Researcher: The target is a cyclic nucleotide-binding domain-containing protein from Capnocytophaga canimorsus.

Target sequence: MKASEFLKENGFSQDTIEKILQCGKVILLKKGEFFLRENQVSHNIGFVLNGLLYSYYTDREAVKRIYRFYYQPRYHLMLDYESFLENTPSSLNIEVLEDAEVFLLERAVFDEIYLEVPEFARLYQQEISQMLVRTLRIIRVFQSGSTHERLRLLKQTCPELFLKVPYSYLASYLGIHRNTFTELLKKV

Starting minibinder sequence: MFEKLLKRAERQAEDVMSDEDREKLRRKLAEVRREIDSGSPDFYKALHKLVYFLERWLRRAAR

Co-folded model of the target and the binder:
Amino acid sequence: MKASEFLKENGFSQDTIEKILQCGKVILLKKGEFFLRENQVSHNIGFVLNGLLYSYYTDREAVKRIYRFYYQPRYHLMLDYESFLENTPSSLNIEVLEDAEVFLLERAVFDEIYLEVPEFARLYQQEISQMLVRTLRIIRVFQSGSTHERLRLLKQTCPELFLKVPYSYLASYLGIHRNTFTELLKKV
Amino acid sequence: MFEKLLKRAERQAEDVMSDEDREKLRRKLAEVRREIDSGSPDFYKALHKLVYFLERWLRRAAR
């Protein structure tokens, strides 16, 4: 979708859309490119218009740990929030899985728009509220005892992941071996 | 609205978090409540910090 269509669908007036588009930009990222690299400061917030990205970090045992997936329509907000807010080096990599279009706002621009544009503040507050709801649901998924139950609950709560995300990435996200994941998926 | 979600987060954490993590969670919840009650335009920052804390805790606790 175009950046203007995204904003229009979220209730912005045409005059406000034009102002926001002048303050930001659309970038094109190819598979394997990075929106953000670990140890860089996150100076931008991204809104995914098309494509698929994911974030990950490397734990102290050098194991890659997937953090989030980013895609339309409801998982499009993209940043390392601690790095963005506190101006500190990022603990996350955000990498492209499928060629993507991303609408960018720089930090200072985001702060100004949030204070001056009520429609934007309301949208952002709703997005964070939905993130909290989803996080609480995912906590329940990971608190269930078996890998079978975790897969079943994730499919029930976030079915679009299974349409958008390659199975090897979902298996890694859930902490399930690829072969076990495939067998369990047949049963759910 | 937000208070219902904050209460839910607190209840879920009490059953499964260490004393140290519960205290950190309570501090973040208190910050969110203060920012909302004061009408602060910055309450989204506190809310994002809460979400981020929960997600990081989850990743440590996952197997």

Modeller: Every structure and binding effect discussed here is predicted by computation, not measured.

Researcher: What do the binder mutations K45->Q and E55->D do?

Modeller: The variant ranks lower than the starting design, which remains the baseline. Both mutations sit in the binder's third helix. Q45 still rests against target L85. D55 keeps the salt bridge to target R68 and the hydrogen bond to Y67, but loses touch with T135. The shorter acid may lack reach, though removing the charge at 45 could also matter.

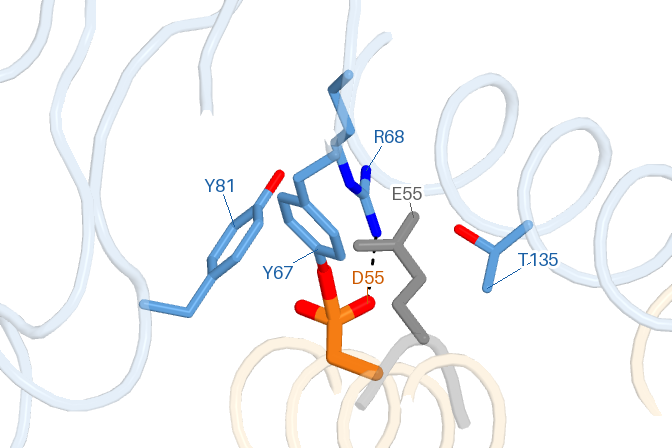
E55->D is shown near target Y67, R68 and T135, with the old side chain gray, the new one orange and target residues blue. Throughout, dashed lines are the polar contacts of just the one model drawn; only those that persist from model to model count as bonds in the text.

Researcher: What about P41->I, in the loop before that helix, with A62->K near its end?

Modeller: Predicted affinity falls. K62 stays against target F142 and adds hydrogen bonds to the backbone of I66 and Y173. However, the binder shifts, and I41 loses the proline's contacts with target Y114 and L115. The new bonds may come at the expense of fit elsewhere.

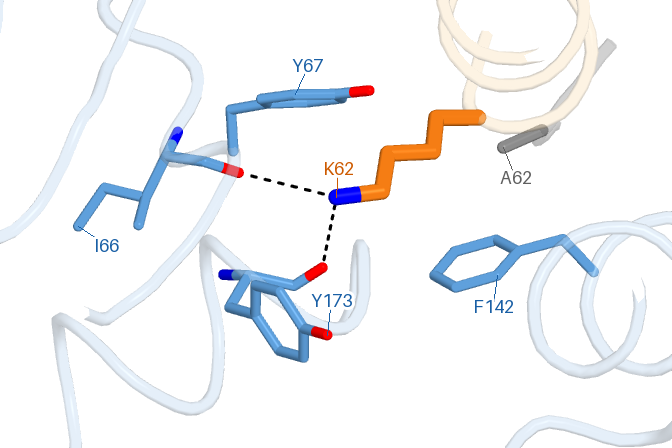
A62->K is shown with target I66, F142 and Y173.

Researcher: And V51->I with L54->V, midway along the third helix?

Modeller: This is a predicted loss. The longer I51 reaches beyond target L132 to Y81 and I128, while V54 touches T135 and L136 as well as I139. Yet binder Q12 and E55 lose their hydrogen bonds to target L136 and T135. Valine suits a helix less well than leucine, which may offset the extra packing.

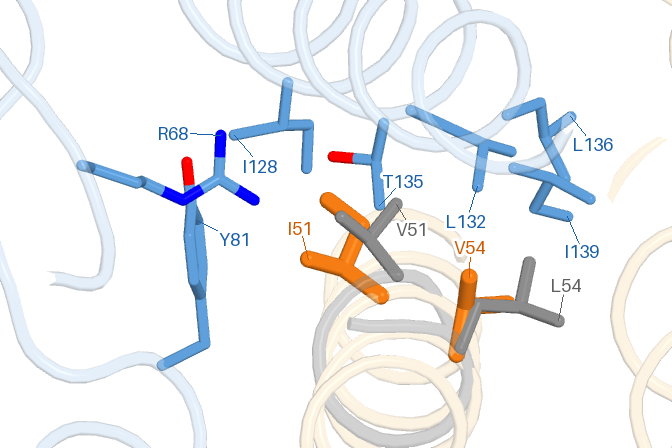
V51->I and L54->V are shown among target Y81, I128, L132, T135, L136 and I139.

Researcher: How does P41->I fare with V51->I?

Modeller: Predicted affinity rises, and this variant becomes the baseline. I41 keeps the backbone hydrogen bond to target Y114 and lies against Y114 and L115. I51 spreads across target Y81, I128, M131 and L132, plausibly filling a hydrophobic hollow better than valine. Binder H48 also gains a hydrogen bond to the backbone of target Y81. Each mutation ranks lower with its earlier partner, so context matters and neither earns sole credit.

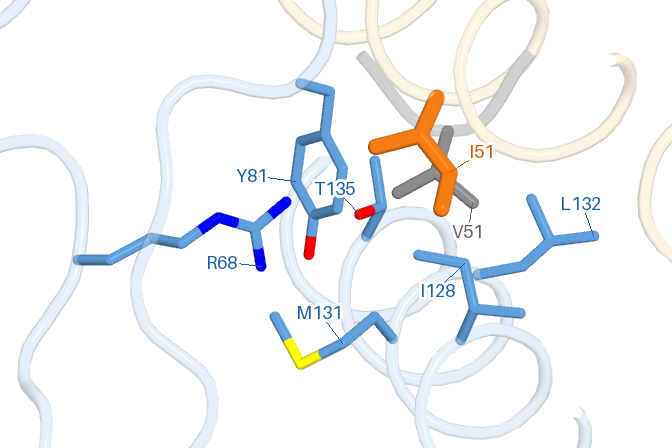
V51->I is shown with target Y81, I128, M131 and L132.

Researcher: What happens with L5->G in the first helix and D42->Q in the loop?

Modeller: The variant ranks lower. Binder L5 covers target L132, V133 and L136, whereas glycine only grazes V133 and tends to destabilize helices. Q42 gives up a marginal contact with target Y114, and binder I41 loses its backbone bond there. Stripping away hydrophobic cover is a plausible cause.

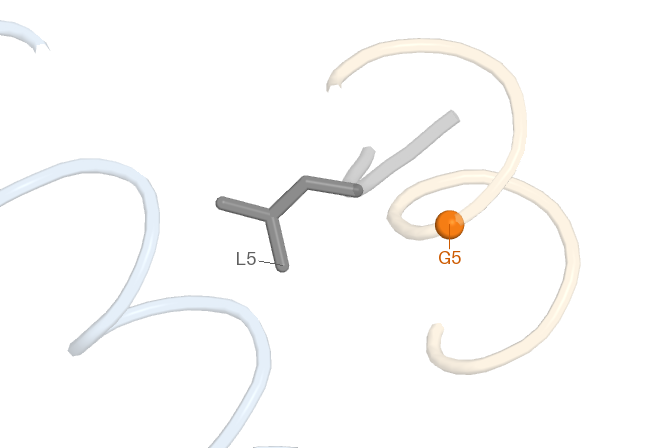
L5->G is shown with the old binder laid onto the new pose.

Researcher: Does K49->D with R59->F change the third helix's predicted hold?

Modeller: The pair is predicted to diminish binding. D49 scarcely reaches target L85, where the lysine's long chain rests. F59 keeps contact with target Y57 and adds Y67, but cannot supply arginine's hydrogen bond to S91. Both mutations also remove positive charge, which may be unfavorable near the target's acidic E82 and E86.

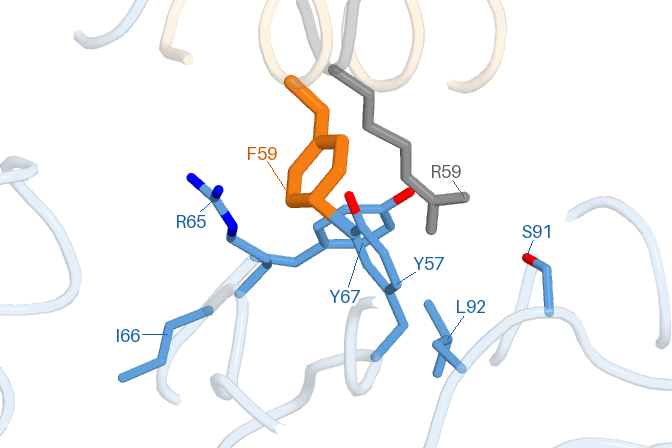
R59->F is shown with target Y57, Y67 and S91.

Researcher: What comes of L5->A with L54->H?

Modeller: Predicted affinity falls sharply. A5 only brushes target S129 and L132, losing the leucine's packing. H54 keeps target I139 and trades T135 for L136, placing a polar ring against greasy side chains. That may be costly, especially with less hydrophobic contact at position 5.

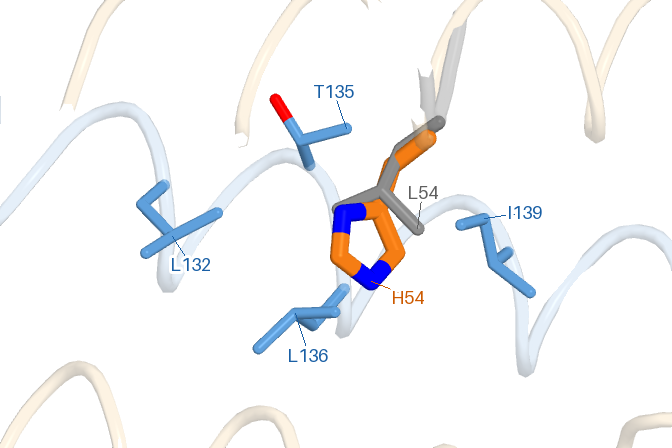
L54->H is shown with target L132, T135, L136 and I139.

Researcher: And A9->Q in the first helix with W57->Y in the third?

Modeller: That is a large predicted loss. Q9 extends from target L136 to L132 and V133, while Y57 in the binder stays on target I139 and forms a hydrogen bond to Q143. These contacts alone don't explain the drop. A polar amide may crowd the hydrophobic patch, and binder Q12 does lose its bond to the backbone of target L136.

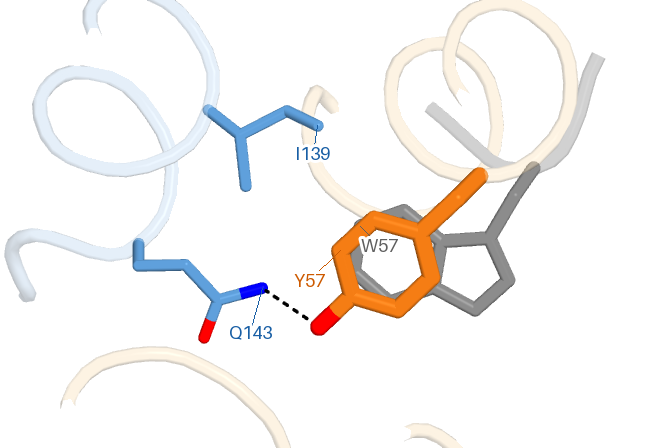
W57->Y is shown with target I139 and Q143.

Researcher: What if L5->A is paired with D42->E?

Modeller: Predicted affinity is lower than the baseline's. A5 merely skims target L132, V133 and L136, and E42 has no lasting contact. Binder I41 and H48 lose their hydrogen bonds involving target Y114 and the Y81 backbone, respectively. Shrinking L5 again accompanies a loss, though the milder result here suggests that H54 contributes to the earlier steep drop.

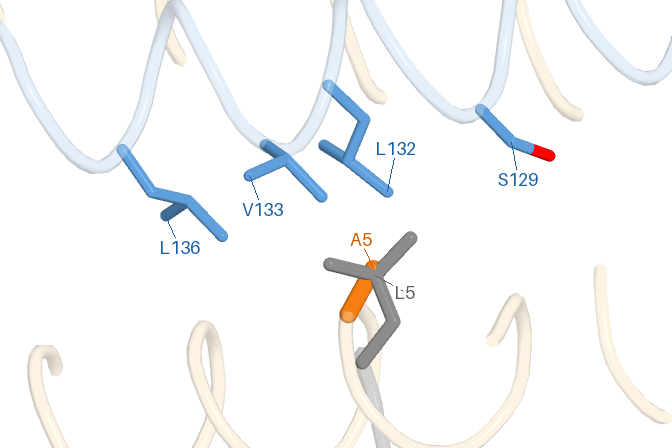
L5->A is shown with target L132, V133 and L136.

Researcher: How about H48->N and Y52->F, a turn apart in the third helix?

Modeller: The variant ranks far lower, and its placement on the target is too uncertain to describe. In the baseline, H48 nestles among target Y81, Y124 and I128, hydrogen bonding to Y124 and the Y81 backbone. Binder Y52 hydrogen bonds to target E82. Asparagine may be too small to replace the histidine ring, and phenylalanine lacks the hydroxyl.

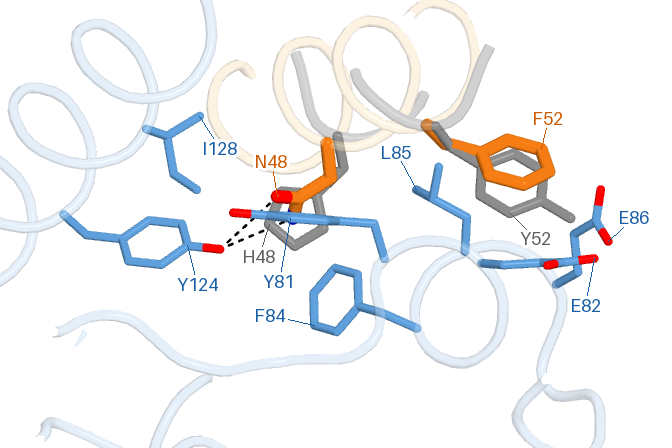
H48->N and Y52->F are shown with target Y81, E82, Y124 and I128.

Researcher: What do L54->P and L58->Q do?

Modeller: Predicted affinity falls steeply, and no reliable bound arrangement emerges. In the baseline, L54 lies against target T135 and I139, and L58 against I139 and F142. Proline probably disrupts the binder's helix, while glutamine would bring a polar group onto a hydrophobic surface.

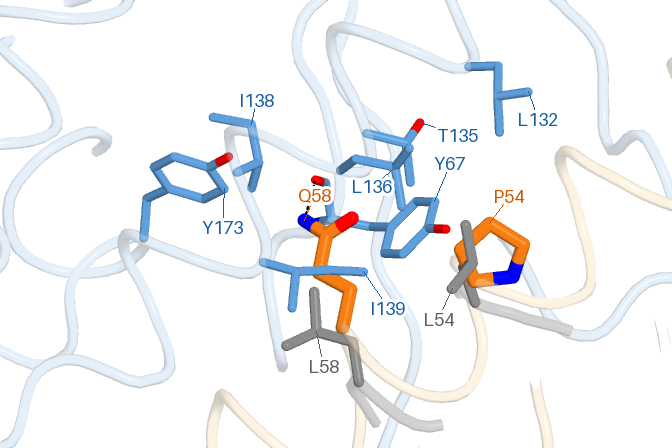
L54->P and L58->Q are shown with target T135, I138 and I139.

Researcher: And A13->M in the first helix with R56->Q in the third?

Modeller: Together they are predicted to boost binding, and both carry into the new baseline. A13 makes no lasting contact, but the longer, flexible methionine reaches target I139. Q56, like the arginine, only grazes target S91. Binder Q12 gains a hydrogen bond to target Q143, while Y52 loses its bond to E82. The added hydrophobic contact is an appealing explanation, though the mutations aren't tested apart.

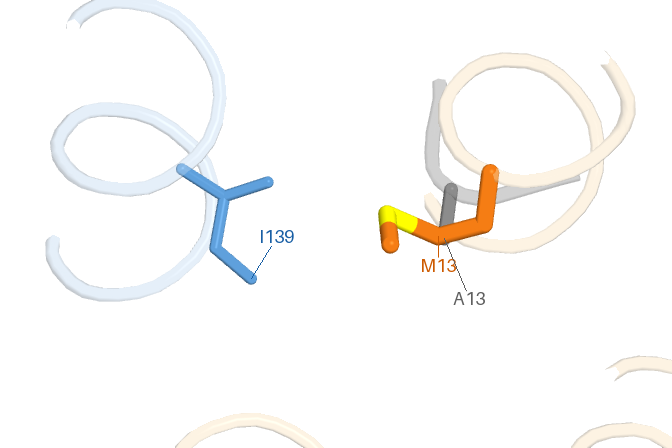
A13->M is shown with target I139.

Researcher: What about L5->E with L47->I?

Modeller: Predicted affinity is much lower. E5 keeps target V133 but loses L132, and puts a charge beside a nonpolar patch. I47, in the third helix, retains target I128 and adds L132. Binder Q12 loses its hydrogen bonds to target L136 and Q143, suggesting that the first helix sits less well.

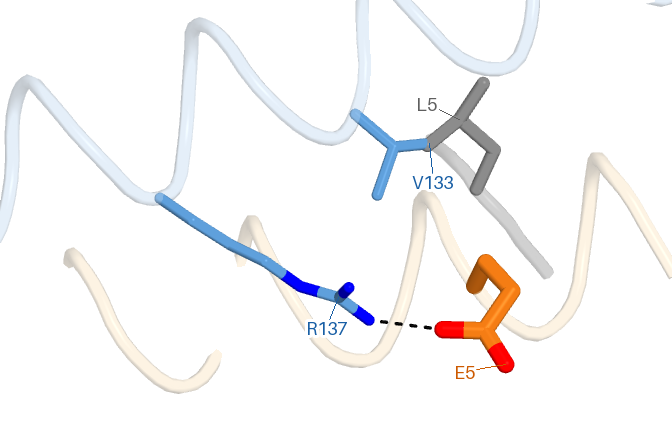
L5->E is shown near target V133 and R137, with the old binder laid onto the new pose.

Researcher: How does Y52->N with L58->Y compare?

Modeller: It ranks about the same, so the baseline stands. N52 stays against target E82 and adds a hydrogen bond to it. The larger Y58 reaches target Y67 and F142 as well as I139. Those additions may be balanced by losses in the binder's first helix, where F2 leaves target S129, L5 leaves V133 and Q12 loses its bond to L136.

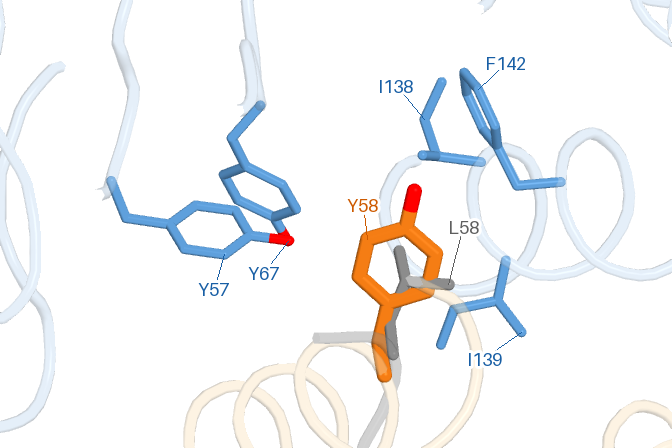
L58->Y is shown with target Y67, I139 and F142.

Researcher: And Y44->F, early in the third helix, with A62->K?

Modeller: The result is a predicted loss. F44 keeps the tyrosine's contacts with target F110, Y114 and Y124, and K62 keeps the alanine's with F142, so the mutated sites explain little. Elsewhere, hydrogen bonds disappear between binder Q12 and target Q143, and between binder I41 and target Y114.

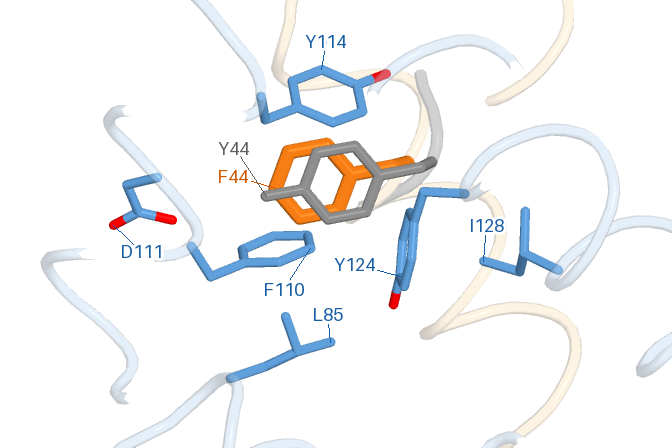
Y44->F is shown with target F110, Y114 and Y124.

Researcher: What happens when Y44->F accompanies Y52->N?

Modeller: Predicted affinity falls. F44 retains the same aromatic neighbors, and N52 touches target E82 without a hydrogen bond. Binder Q12 also loses its bond to target L136. Both variants containing F44 rank lower, hinting that the tyrosine hydroxyl is useful, although its contacts don't show why.

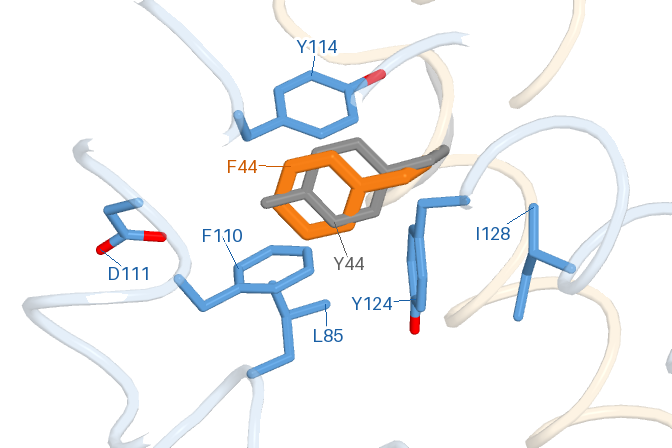
Y44->F is shown among target F110, D111, Y114 and Y124.

Researcher: Which design is best overall?

Modeller: The one carrying A13->M, P41->I, V51->I and R56->Q. It ranks far higher than the starting design, and its interface is predicted with confidence.

Final sequence: MFEKLLKRAERQMEDVMSDEDREKLRRKLAEVRREIDSGSIDFYKALHKLIYFLEQWLRRAAR

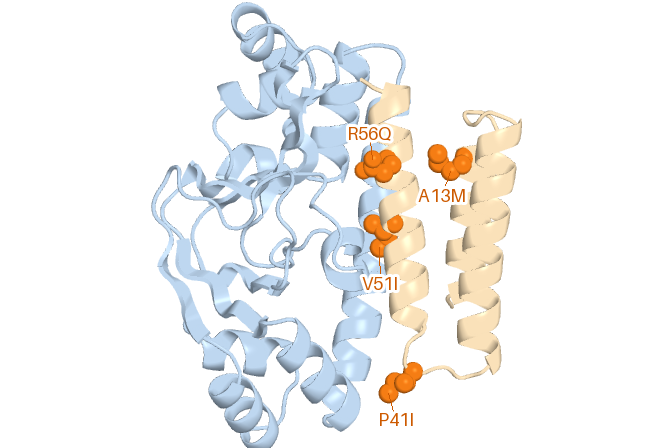
The final complex is shown with the target pale blue, the binder pale orange and side chains that differ from the start as orange spheres.

Researcher: What does this target want from a binder?

Modeller: The predictions favor hydrophobic cover along the target helix bearing I128, L132, L136 and I139. The binder's third helix supplies I51 and L54, while its first supplies L5, a small A9 and a long M13. Position 58 appears to accept leucine or tyrosine. At one end, binder I41 and Y44 meet the target's aromatic patch around Y114.

The favored polar groups have the reach to meet specific partners: binder H48 with target Y81 and Y124, E55 with Y67 and R68, R59 with S91, and Q12 with the L136 backbone and Q143.

The predictions argue against shrinking or charging binder L5, putting polar residues at 9 or 54, placing proline in the third helix, shortening H48 or E55, and using phenylalanine at 44 or lysine at 62. Because the mutations come in pairs, each preference is an inference, and a new contact seems to help only when the rest of the interface stays well seated.